Engineer: The target is the KH domain-containing protein ATP-dependent RNA helicase PRP5/DDX46/KHDC4 from Pentapetalae, possibly just one domain of it: MNGGYGVEELEINDFPQNARWRLTRKETLAPISEWTGAAISTRGQYFAPGRIPGPGERKLYLFIEGPNEQSAKKAKSELKRVLEDIMKQTLQSASHPGKNNFIETRLPSENGHEVA

The starting binder is a nanobody, numbered sequentially along its chain: QVQLQQSGGGLVQAGGSLRLSCAASGRTSDIYSTGWFRQAPGKEREFVGGINYDGSTITYADSVRGRFTISRDDAKATVYLQMNSLKPEDTAVYYCATSDAYYGGDYEGAYDIWGQGTQVTVSS

Co-folded model of the target and the binder:
């Protein structure tokens, strides 16, 4: 029985690499966890398009645990909103090429010289 | 900020074992996930395995699954790569790298702090 304890999941595997990275950063997850009281962790692993998880494997997702169902559902809702904002920002930058031709993205195929 | 010091590489015969260490220093509270990558001469750098924020997810490349094991000692801010049943095709420079994301996984772009690299040579 799942009384007051809440669990939610949010699959994130099929979003662009930059979106998955931005969503899972501490600066994104920590405030949501603090506001909602839910613990957020990552589980599974990334599977590229066309790759199928083997036995016992799962596509990348966020595992959300709250002290009650409302906490977990609030966290999932907020994560969805943040993910949508990340995706919207990407589309807006791409649709204004004259002013934002140099959109910074951290794609794995660029270079590995970036120092934090 | 954060610095990574790698150790444990060297020359070993096929079938042998090595343990690589990746010790972090500096602002280690900014480290959330750690990945291991390797690069053989003339090849692109490839993912070997990684461990997420709380250690609940450890991921391995198919080529090393069952032979390599990642573990972590939080008190020492050190991540280990235990390599067993080594093959000549495991010969490469091995890199550890860290991320401020809870999950870096096999996404190389998530890792912004890289160790200096450790040579592993497996002779037949």
């Amino acid at each position: 029985m799942n009384g007051g304890y809440g669990v939610e999941e949010l699959e994130i595997n099929d979003f662009p690499q930059n979106a998955r990275w931005r969503l899972t950063r501490k600066e994104t997850l920590a405030p949501i966890s603090e506001w909602t009281g839910a613990a957020i962790s990552t589980r599974g692993q990334y599977f590229a398009p066309g790759r199928i998880p083997g036995p016992g494997e799962r596509k990348l997702y966020l595992f959300i645990e709250g002290p009650n169902e409302q906490s977990a559902k609030k966290a999932k809702s907020e994560l969805k909103r943040v993910l949508e904002d990340i995706m919207k920002q990407t589309l807006q930058s791409a649709s204004h090429p004259g002013k934002n031709n140099f959109i910074e993205t951290r794609l794995p195929s660029e270079n590995g010289h970036e120092v934090a | 900020q954060v610095q990574l010091q790698q150790s444990g590489g060297g020359l070993v015969q096929a079938g042998g074992s090595l343990r690589l260490s990746c010790a972090a220093s500096g602002r280690t509270s900014d480290i959330y996930s750690t990945g291991w990558f390797r690069q053989a001469p003339g090849k692109e750098r490839e993912f070997v395995g990684g461990i997420n924020y709380d250690g609940s997810t450890i991921t391995y490349a198919d080529s090393v699954r069952g032979r390599f094991t990642i573990s972590r000692d939080d008190a020492k801010a050190t991540v280990y790569l235990q390599m067993n049943s080594l093959k000549p095709e495991d010969t490469a420079v091995y890199y550890c790298a860290t991320s401020d994301a809870y999950y870096g996984g096999d996404y190389e772009g998530a890792y912004d702090i890289w160790g200096q690299g450790t040579q592993v040579t497996v002779s037949s």

Analyst: However plausible they sound, all the structures and binding effects here are computed, not measured.

Engineer: Is tyrosine 103 to valine, in the binder's CDR3, an upgrade for binding?

Analyst: No, it's a large predicted downgrade. Tyr103 rests against the target's Thr42 and Leu60, whereas the valine candidate has no reliable binding position. Valine is probably too short to replace the ring.

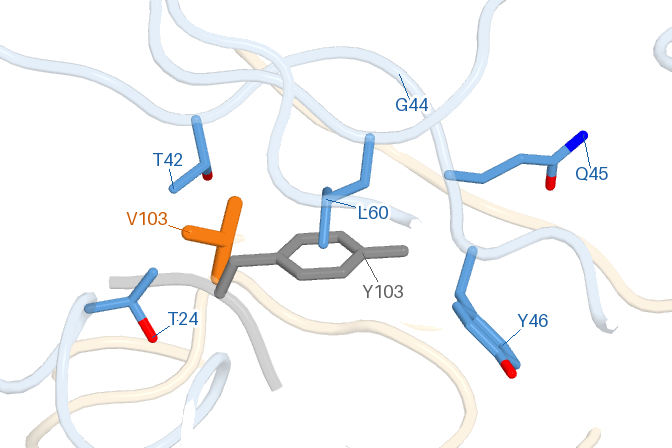
Tyrosine 103 to valine, overlaid on the earlier pose near Thr42, Tyr46 and Leu60, with the old side chain gray, the new one orange and target residues blue. The close-ups each come from a single predicted structure, whose polar contacts are dashed; the text follows the consensus of the predictions, so the two can differ.

Engineer: True or false: glycine 109 to phenylalanine, also in CDR3, boosts affinity.

Analyst: False; predicted affinity stays about level. Gly109 has no lasting contact, and phenylalanine reaches the target's Trp21. Touching that ring brings no clear benefit, so the starting sequence remains the working design.

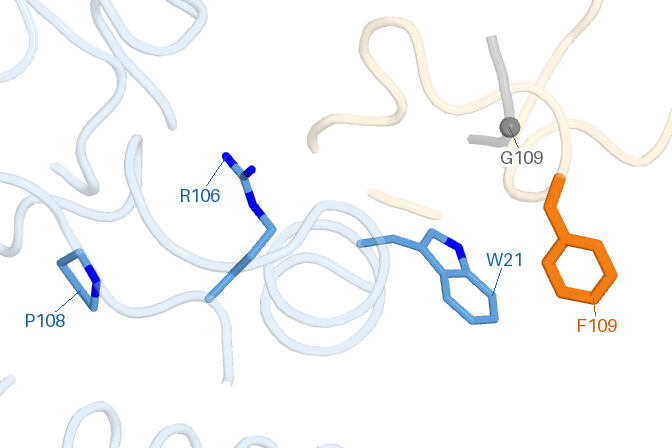
Glycine 109 to phenylalanine, with target Trp21, Arg106 and Pro108.

Engineer: Which direction does binding move with tyrosine 103 to leucine?

Analyst: Sharply downward, in the prediction. No dependable pose replaces the one with Tyr103 against target Thr42 and Leu60. Leucine is larger than valine and still greasy, which suggests this spot needs a flat ring's shape or reach.

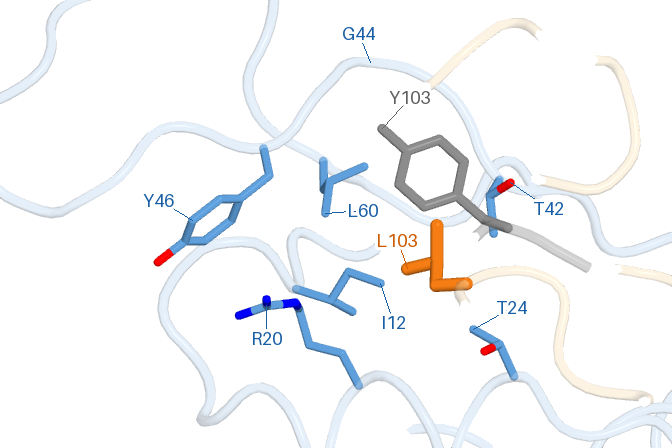
Tyrosine 103 to leucine, with target Thr24, Thr42, Tyr46 and Leu60.

Engineer: Would tyrosine 107 to arginine, in CDR3, improve our hit?

Analyst: No, it's predicted to be a lateral change, and we keep tyrosine. Tyr107 lies against the target's Gln17 and Trp21, while arginine retains only Gln17. Its contact with Trp21 seems dispensable.

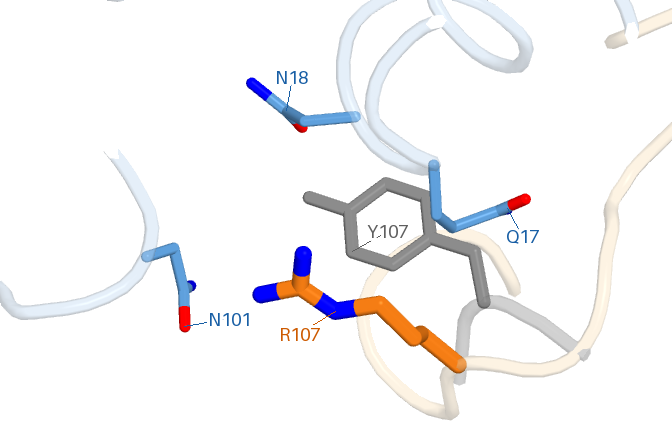
Tyrosine 107 to arginine near target Gln17 and Asn18, with the old binder overlaid on the new pose.

Engineer: Suppose someone swaps CDR3's tyrosine 102 to aspartate. Is that an upgrade?

Analyst: Yes, a predicted upgrade, and it becomes the working design. Tyr102 leans on the target's helical Lys26 and Leu29. Aspartate keeps the backbone hydrogen bond with Thr24 but meets strand residue Thr42 instead, hydrogen bonding to its side chain and backbone. The binder's Ser56 and Thr57 also settle against target Arg43. A closer fit along that strand may explain the gain.

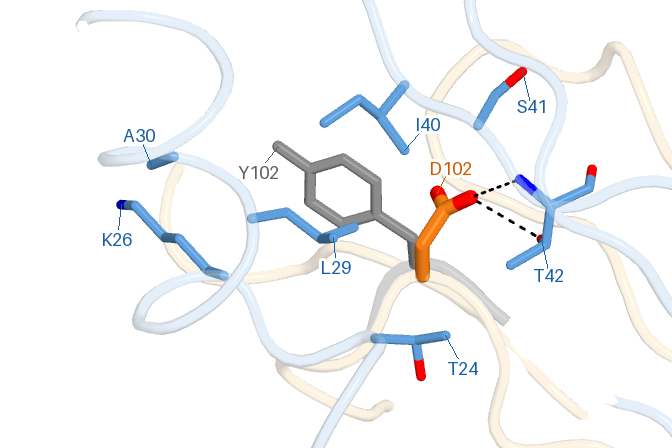
Tyrosine 102 to aspartate, with target Thr24, Lys26, Leu29 and Thr42.

Engineer: I'm thinking about tyrosine 107 to glutamine. Worth it?

Analyst: Not for binding; little change is expected, so Tyr107 stays. Like arginine, glutamine keeps target Gln17 and loses Trp21. The pose shifts, adding contacts with target Gln17, Arg20 and the Thr42 backbone while loosening others at Thr42 and Arg43. These may roughly cancel.

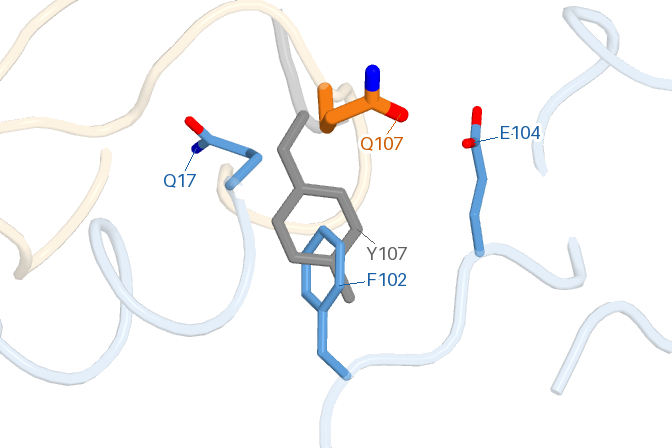
Tyrosine 107 to glutamine near target Gln17, with the old binder overlaid on the new pose.

Engineer: Is aspartate 102 to serine an upgrade over the working design?

Analyst: No, it's a predicted downgrade. Serine still hydrogen bonds to target Thr24 and the Thr42 side chain, but loses aspartate's snug fit against Thr42 and the bond to its backbone. The binder's Ser56 and Thr57 trade Arg43 for nearby backbone bonds. Serine may be too small here.

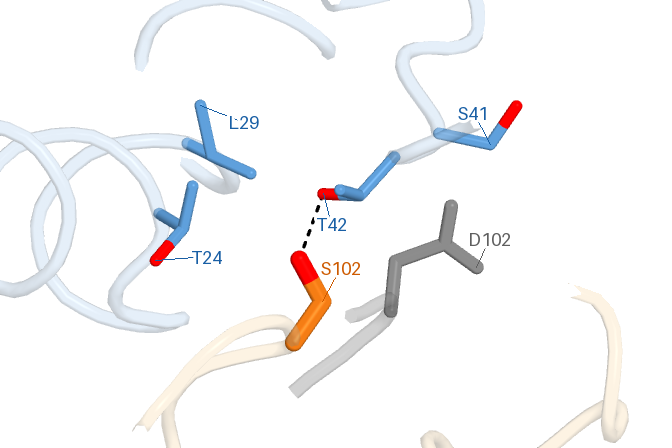
Aspartate 102 to serine, with target Thr24, Leu29, Ser41 and Thr42.

Engineer: True or false: tyrosine 32 to isoleucine, in CDR1, raises affinity.

Analyst: False; predicted affinity goes down. Both side chains touch the target's Lys26, so the local contact doesn't explain it. Further away, the binder's Ser56 and Thr57 loosen their hold on Arg43, hinting that the ring helps position the binder.

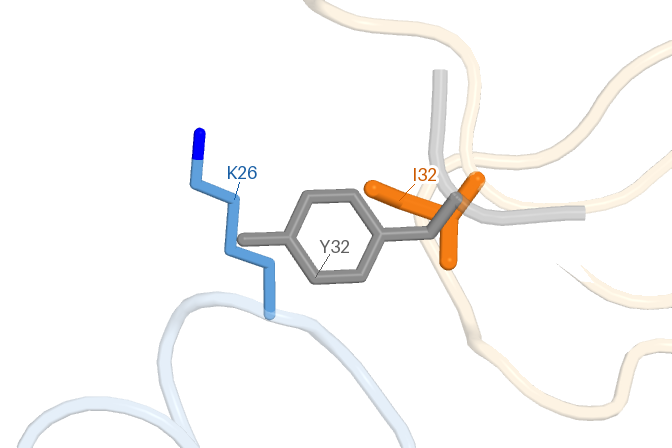
Tyrosine 32 to isoleucine, beside target Lys26.

Engineer: Which way does binding go with alanine 101 to phenylalanine, in CDR3?

Analyst: Steeply downward, as modelled. Ala101 tucks against the target's Thr24 and Arg25, and with phenylalanine no credible complex emerges. There is probably no room for a ring where the methyl group sits.

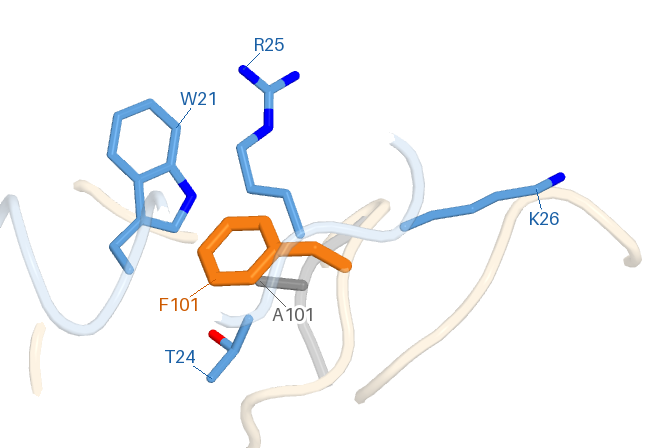
Alanine 101 to phenylalanine, overlaid on the earlier pose near target Trp21, Thr24, Arg25 and Lys26.

Engineer: Would serine 29 to proline, in CDR1, make a better hit?

Analyst: No, a setback is predicted. Ser29 only grazes target Lys26, and proline makes no consistent contact. The binder's Ser56 and Thr57 also sit less closely against Arg43. Proline restricts the backbone, so the cost may come through loop shape.

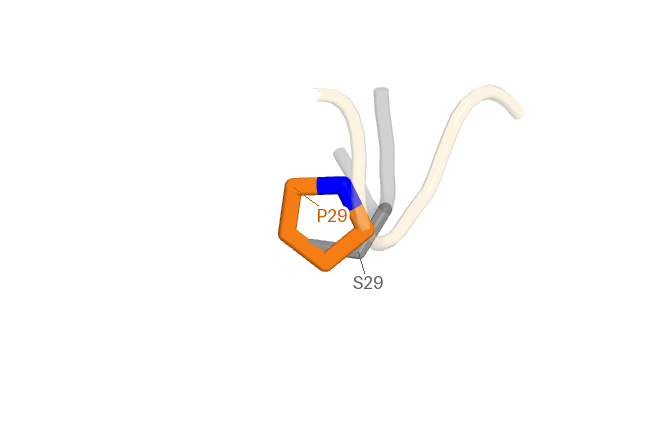
Serine 29 to proline, with no target residue close enough to draw.

Engineer: Say we swap alanine 101 to glycine. Does that help?

Analyst: No, it's a predicted downgrade. Alanine's close fit against target Thr24 and Arg25 fades to a light brush with them and Trp21. The binder's Asp102 and Tyr103 ease away from Thr42, and new contacts, including a salt bridge from its Asp106 to target Arg20, don't compensate. With phenylalanine also disfavored, the space looks suited to a methyl group.

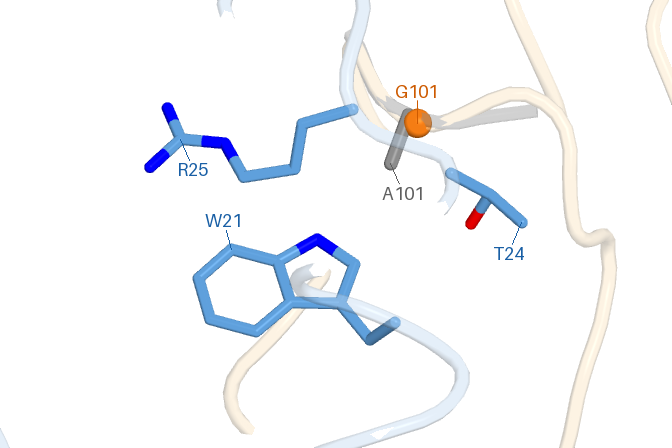
Alanine 101 to glycine near target Trp21, Thr24 and Arg25, with the old binder overlaid on the new pose.

Engineer: How about threonine 57 to glutamate in CDR2, together with tyrosine 107 to leucine? Worth it?

Analyst: Probably not; binding is predicted to fall a long way. Thr57 bonds to the target's Thr42 backbone and touches Arg43, while Tyr107 covers Gln17 and Trp21. This candidate has no trustworthy pose. Position 107 tolerates other swaps, which casts suspicion on glutamate, but neither change is isolated.

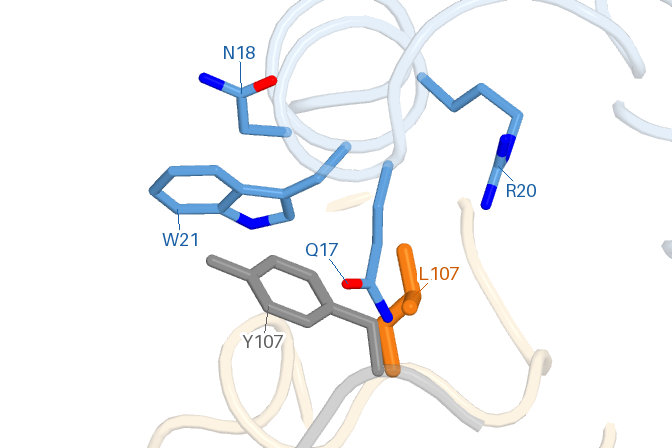
Tyrosine 107 to leucine, overlaid on the earlier pose near target Gln17, Asn18, Arg20 and Trp21.

Engineer: Is aspartate 100 to glutamate, in CDR3, an upgrade?

Analyst: No, the prediction is a downgrade. The backbone hydrogen bond with target Lys26 survives, but the salt bridge to Arg25 disappears. The charge is the same, so the extra carbon probably carries the acid out of position.

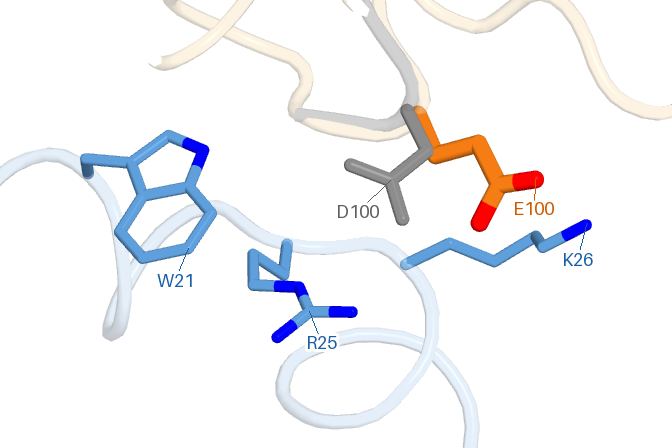
Aspartate 100 to glutamate, with target Trp21, Arg25 and Lys26.

Engineer: True or false: aspartate 102 to leucine plus aspartate 106 to histidine, both in CDR3, boosts affinity.

Analyst: False; computed affinity drops. Leucine exchanges the hydrogen bonds to target Thr42 for nonpolar contact with Thr24, Leu29, Ser41 and Thr42. Histidine hydrogen bonds to target Gln17, which Asp106 hardly reaches. However, the pose shifts, the binder's Ser56 loses Arg43, and Thr57 moves its bond from the Thr42 backbone to Gly44. Either swap could be responsible.

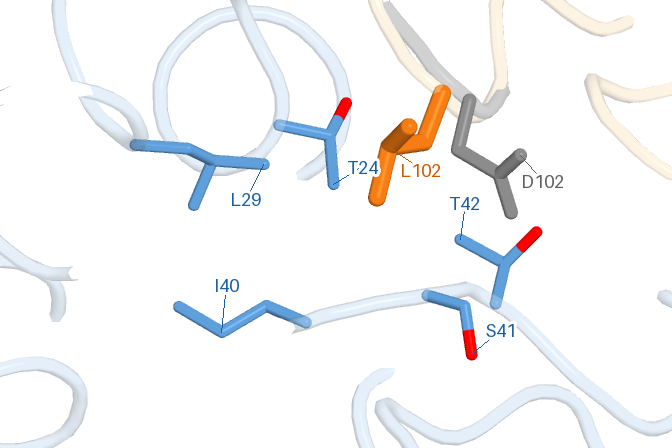
Aspartate 102 to leucine near target Thr24, Leu29, Ser41 and Thr42, with the old binder overlaid on the new pose.

Engineer: Where does binding move with serine 56 to glutamate and threonine 57 to valine, both in CDR2?

Analyst: Upward, by prediction, and both enter the working design. Glu56 stays against target Arg43 without serine's hydrogen bond. Valine gives up threonine's bond to the Thr42 backbone but nestles against Thr42, Arg43 and Leu60. The binder's Asp54 gains a salt bridge to Arg43, though Asp102 fits Thr42 less closely. More nonpolar contact and acids around the arginine could both help, and the credit can't be divided.

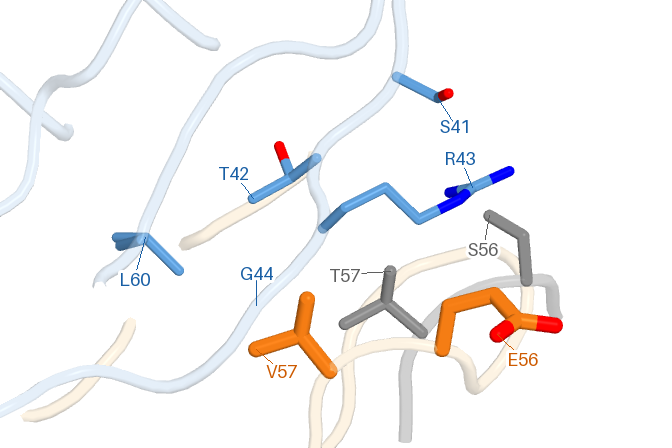
Serine 56 to glutamate and threonine 57 to valine, with target Thr42, Arg43 and Leu60.

Engineer: Would tyrosine 103 to phenylalanine improve our hit?

Analyst: Yes, it's a predicted improvement, and we carry it forward. The ring keeps target Tyr46 and Leu60 and trades Thr42 for Arg20 and Thr24, while the backbone bond to Thr24 holds. The binder's Thr59 also reaches Tyr46. Given the valine and leucine results, the site seems to want a ring and to accommodate it better without the hydroxyl.

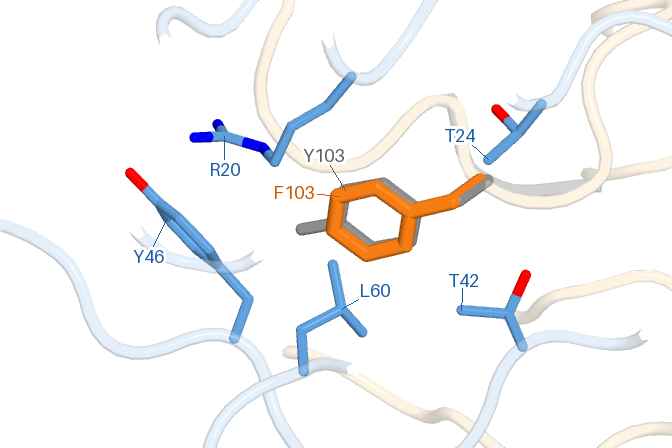
Tyrosine 103 to phenylalanine, with target Arg20, Thr24, Thr42, Tyr46 and Leu60.

Engineer: Suppose aspartate 102 goes to isoleucine. Would that be an upgrade?

Analyst: Yes, a predicted upgrade, making this the working design. Isoleucine gives up aspartate's hydrogen bonds to target Thr42, keeps the backbone bond with Thr24, and fits among Thr24, Leu29, Ser41 and Thr42. The binder's Asn52 picks up a bond to Thr42 and Asp106 meets Tyr46, though Phe103 eases off Thr24. Filling this space between helix and strand seems to outweigh aspartate's bonds. Leucine touches the same residues, but its candidate has a second swap and a different background.

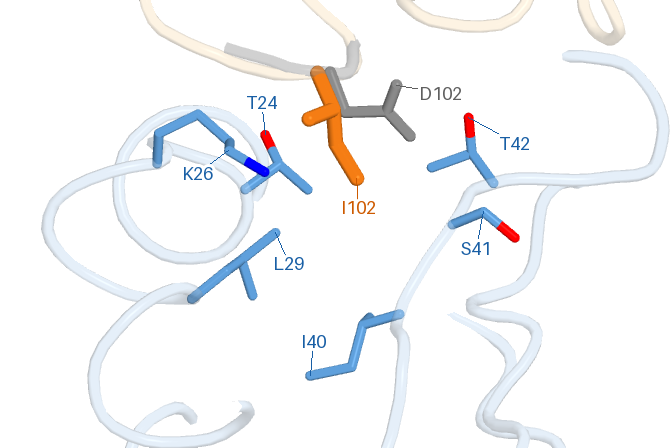
Aspartate 102 to isoleucine, with target Thr24, Leu29, Ser41 and Thr42.

Engineer: I'm considering tyrosine 32 to glutamate with phenylalanine 103 to arginine. Worth it?

Analyst: Probably not; a large fall in binding is predicted. The rings that meet target Lys26, Tyr46 and Leu60 both become charged side chains, and no convincing pose remains. Each position is sensitive to losing its ring, so either swap or both could be the cause.

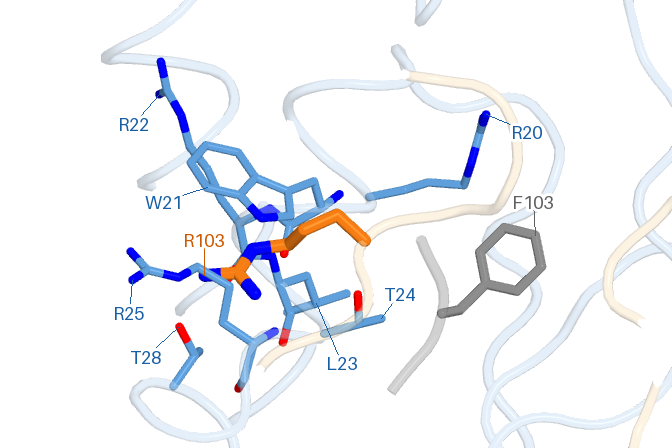
Phenylalanine 103 to arginine, overlaid on the earlier pose near target Arg20, Trp21, Thr24 and Arg25.

Engineer: Is isoleucine 102 to phenylalanine an upgrade over the working design?

Analyst: No, it's a predicted downgrade. The backbone bond with target Thr24 persists, but of isoleucine's side-chain partners only Leu29 remains. The binder's Asn52 loses its bond to the Thr42 backbone, and small gains at Lys26 and Thr24 don't make up for it. Like the original tyrosine, this ring seems unable to settle against the strand.

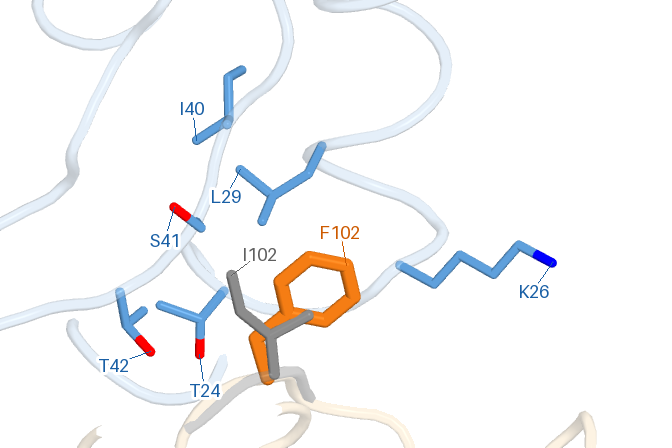
Isoleucine 102 to phenylalanine, with target Thr24, Leu29, Ser41 and Thr42.

Engineer: Which design comes out best overall?

Analyst: The one with Glu56, Val57, Ile102 and Phe103. It is predicted to bind far better than the start, with a confidently modelled interface: QVQLQQSGGGLVQAGGSLRLSCAASGRTSDIYSTGWFRQAPGKEREFVGGINYDGEVITYADSVRGRFTISRDDAKATVYLQMNSLKPEDTAVYYCATSDAIFGGDYEGAYDIWGQGTQVTVSS

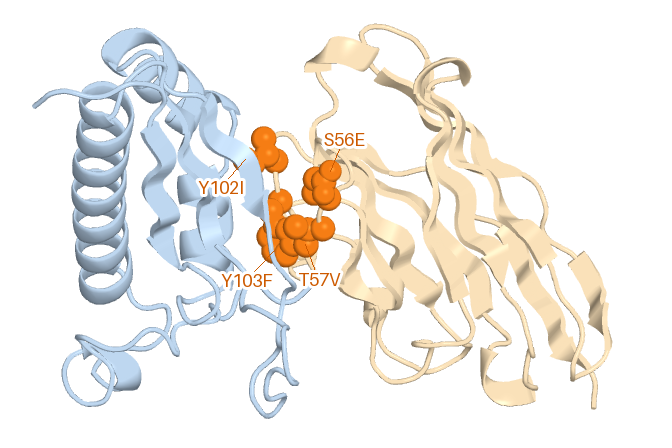
The whole final complex, with the target pale blue, the binder pale orange and side chains that differ from the start as orange spheres.

Engineer: What does this target want from a binder?

Analyst: The predictions favor a closely fitted CDR3. That means Asp100 for the salt bridge to target Arg25, a small Ala101 against Thr24 and Arg25, a branched nonpolar Ile102 between Leu29 and Thr42, and an aromatic Phe103 against Tyr46 and Leu60.

In CDR2, they favor Glu56 and Val57 as a pair, with acidic Asp54 and Glu56 beside target Arg43, valine against Leu60, and Asn52 hydrogen bonding to Thr42. In CDR1, Tyr32 is preferred beside target Lys26. Binder positions 107 and 109, near target Trp21, appear more forgiving, but the single swaps there offer no gain.

The things to avoid are losing the ring at binder position 103 or 32, a ring or serine at 102, a ring or glycine at 101, a longer acid at 100, and proline at 29.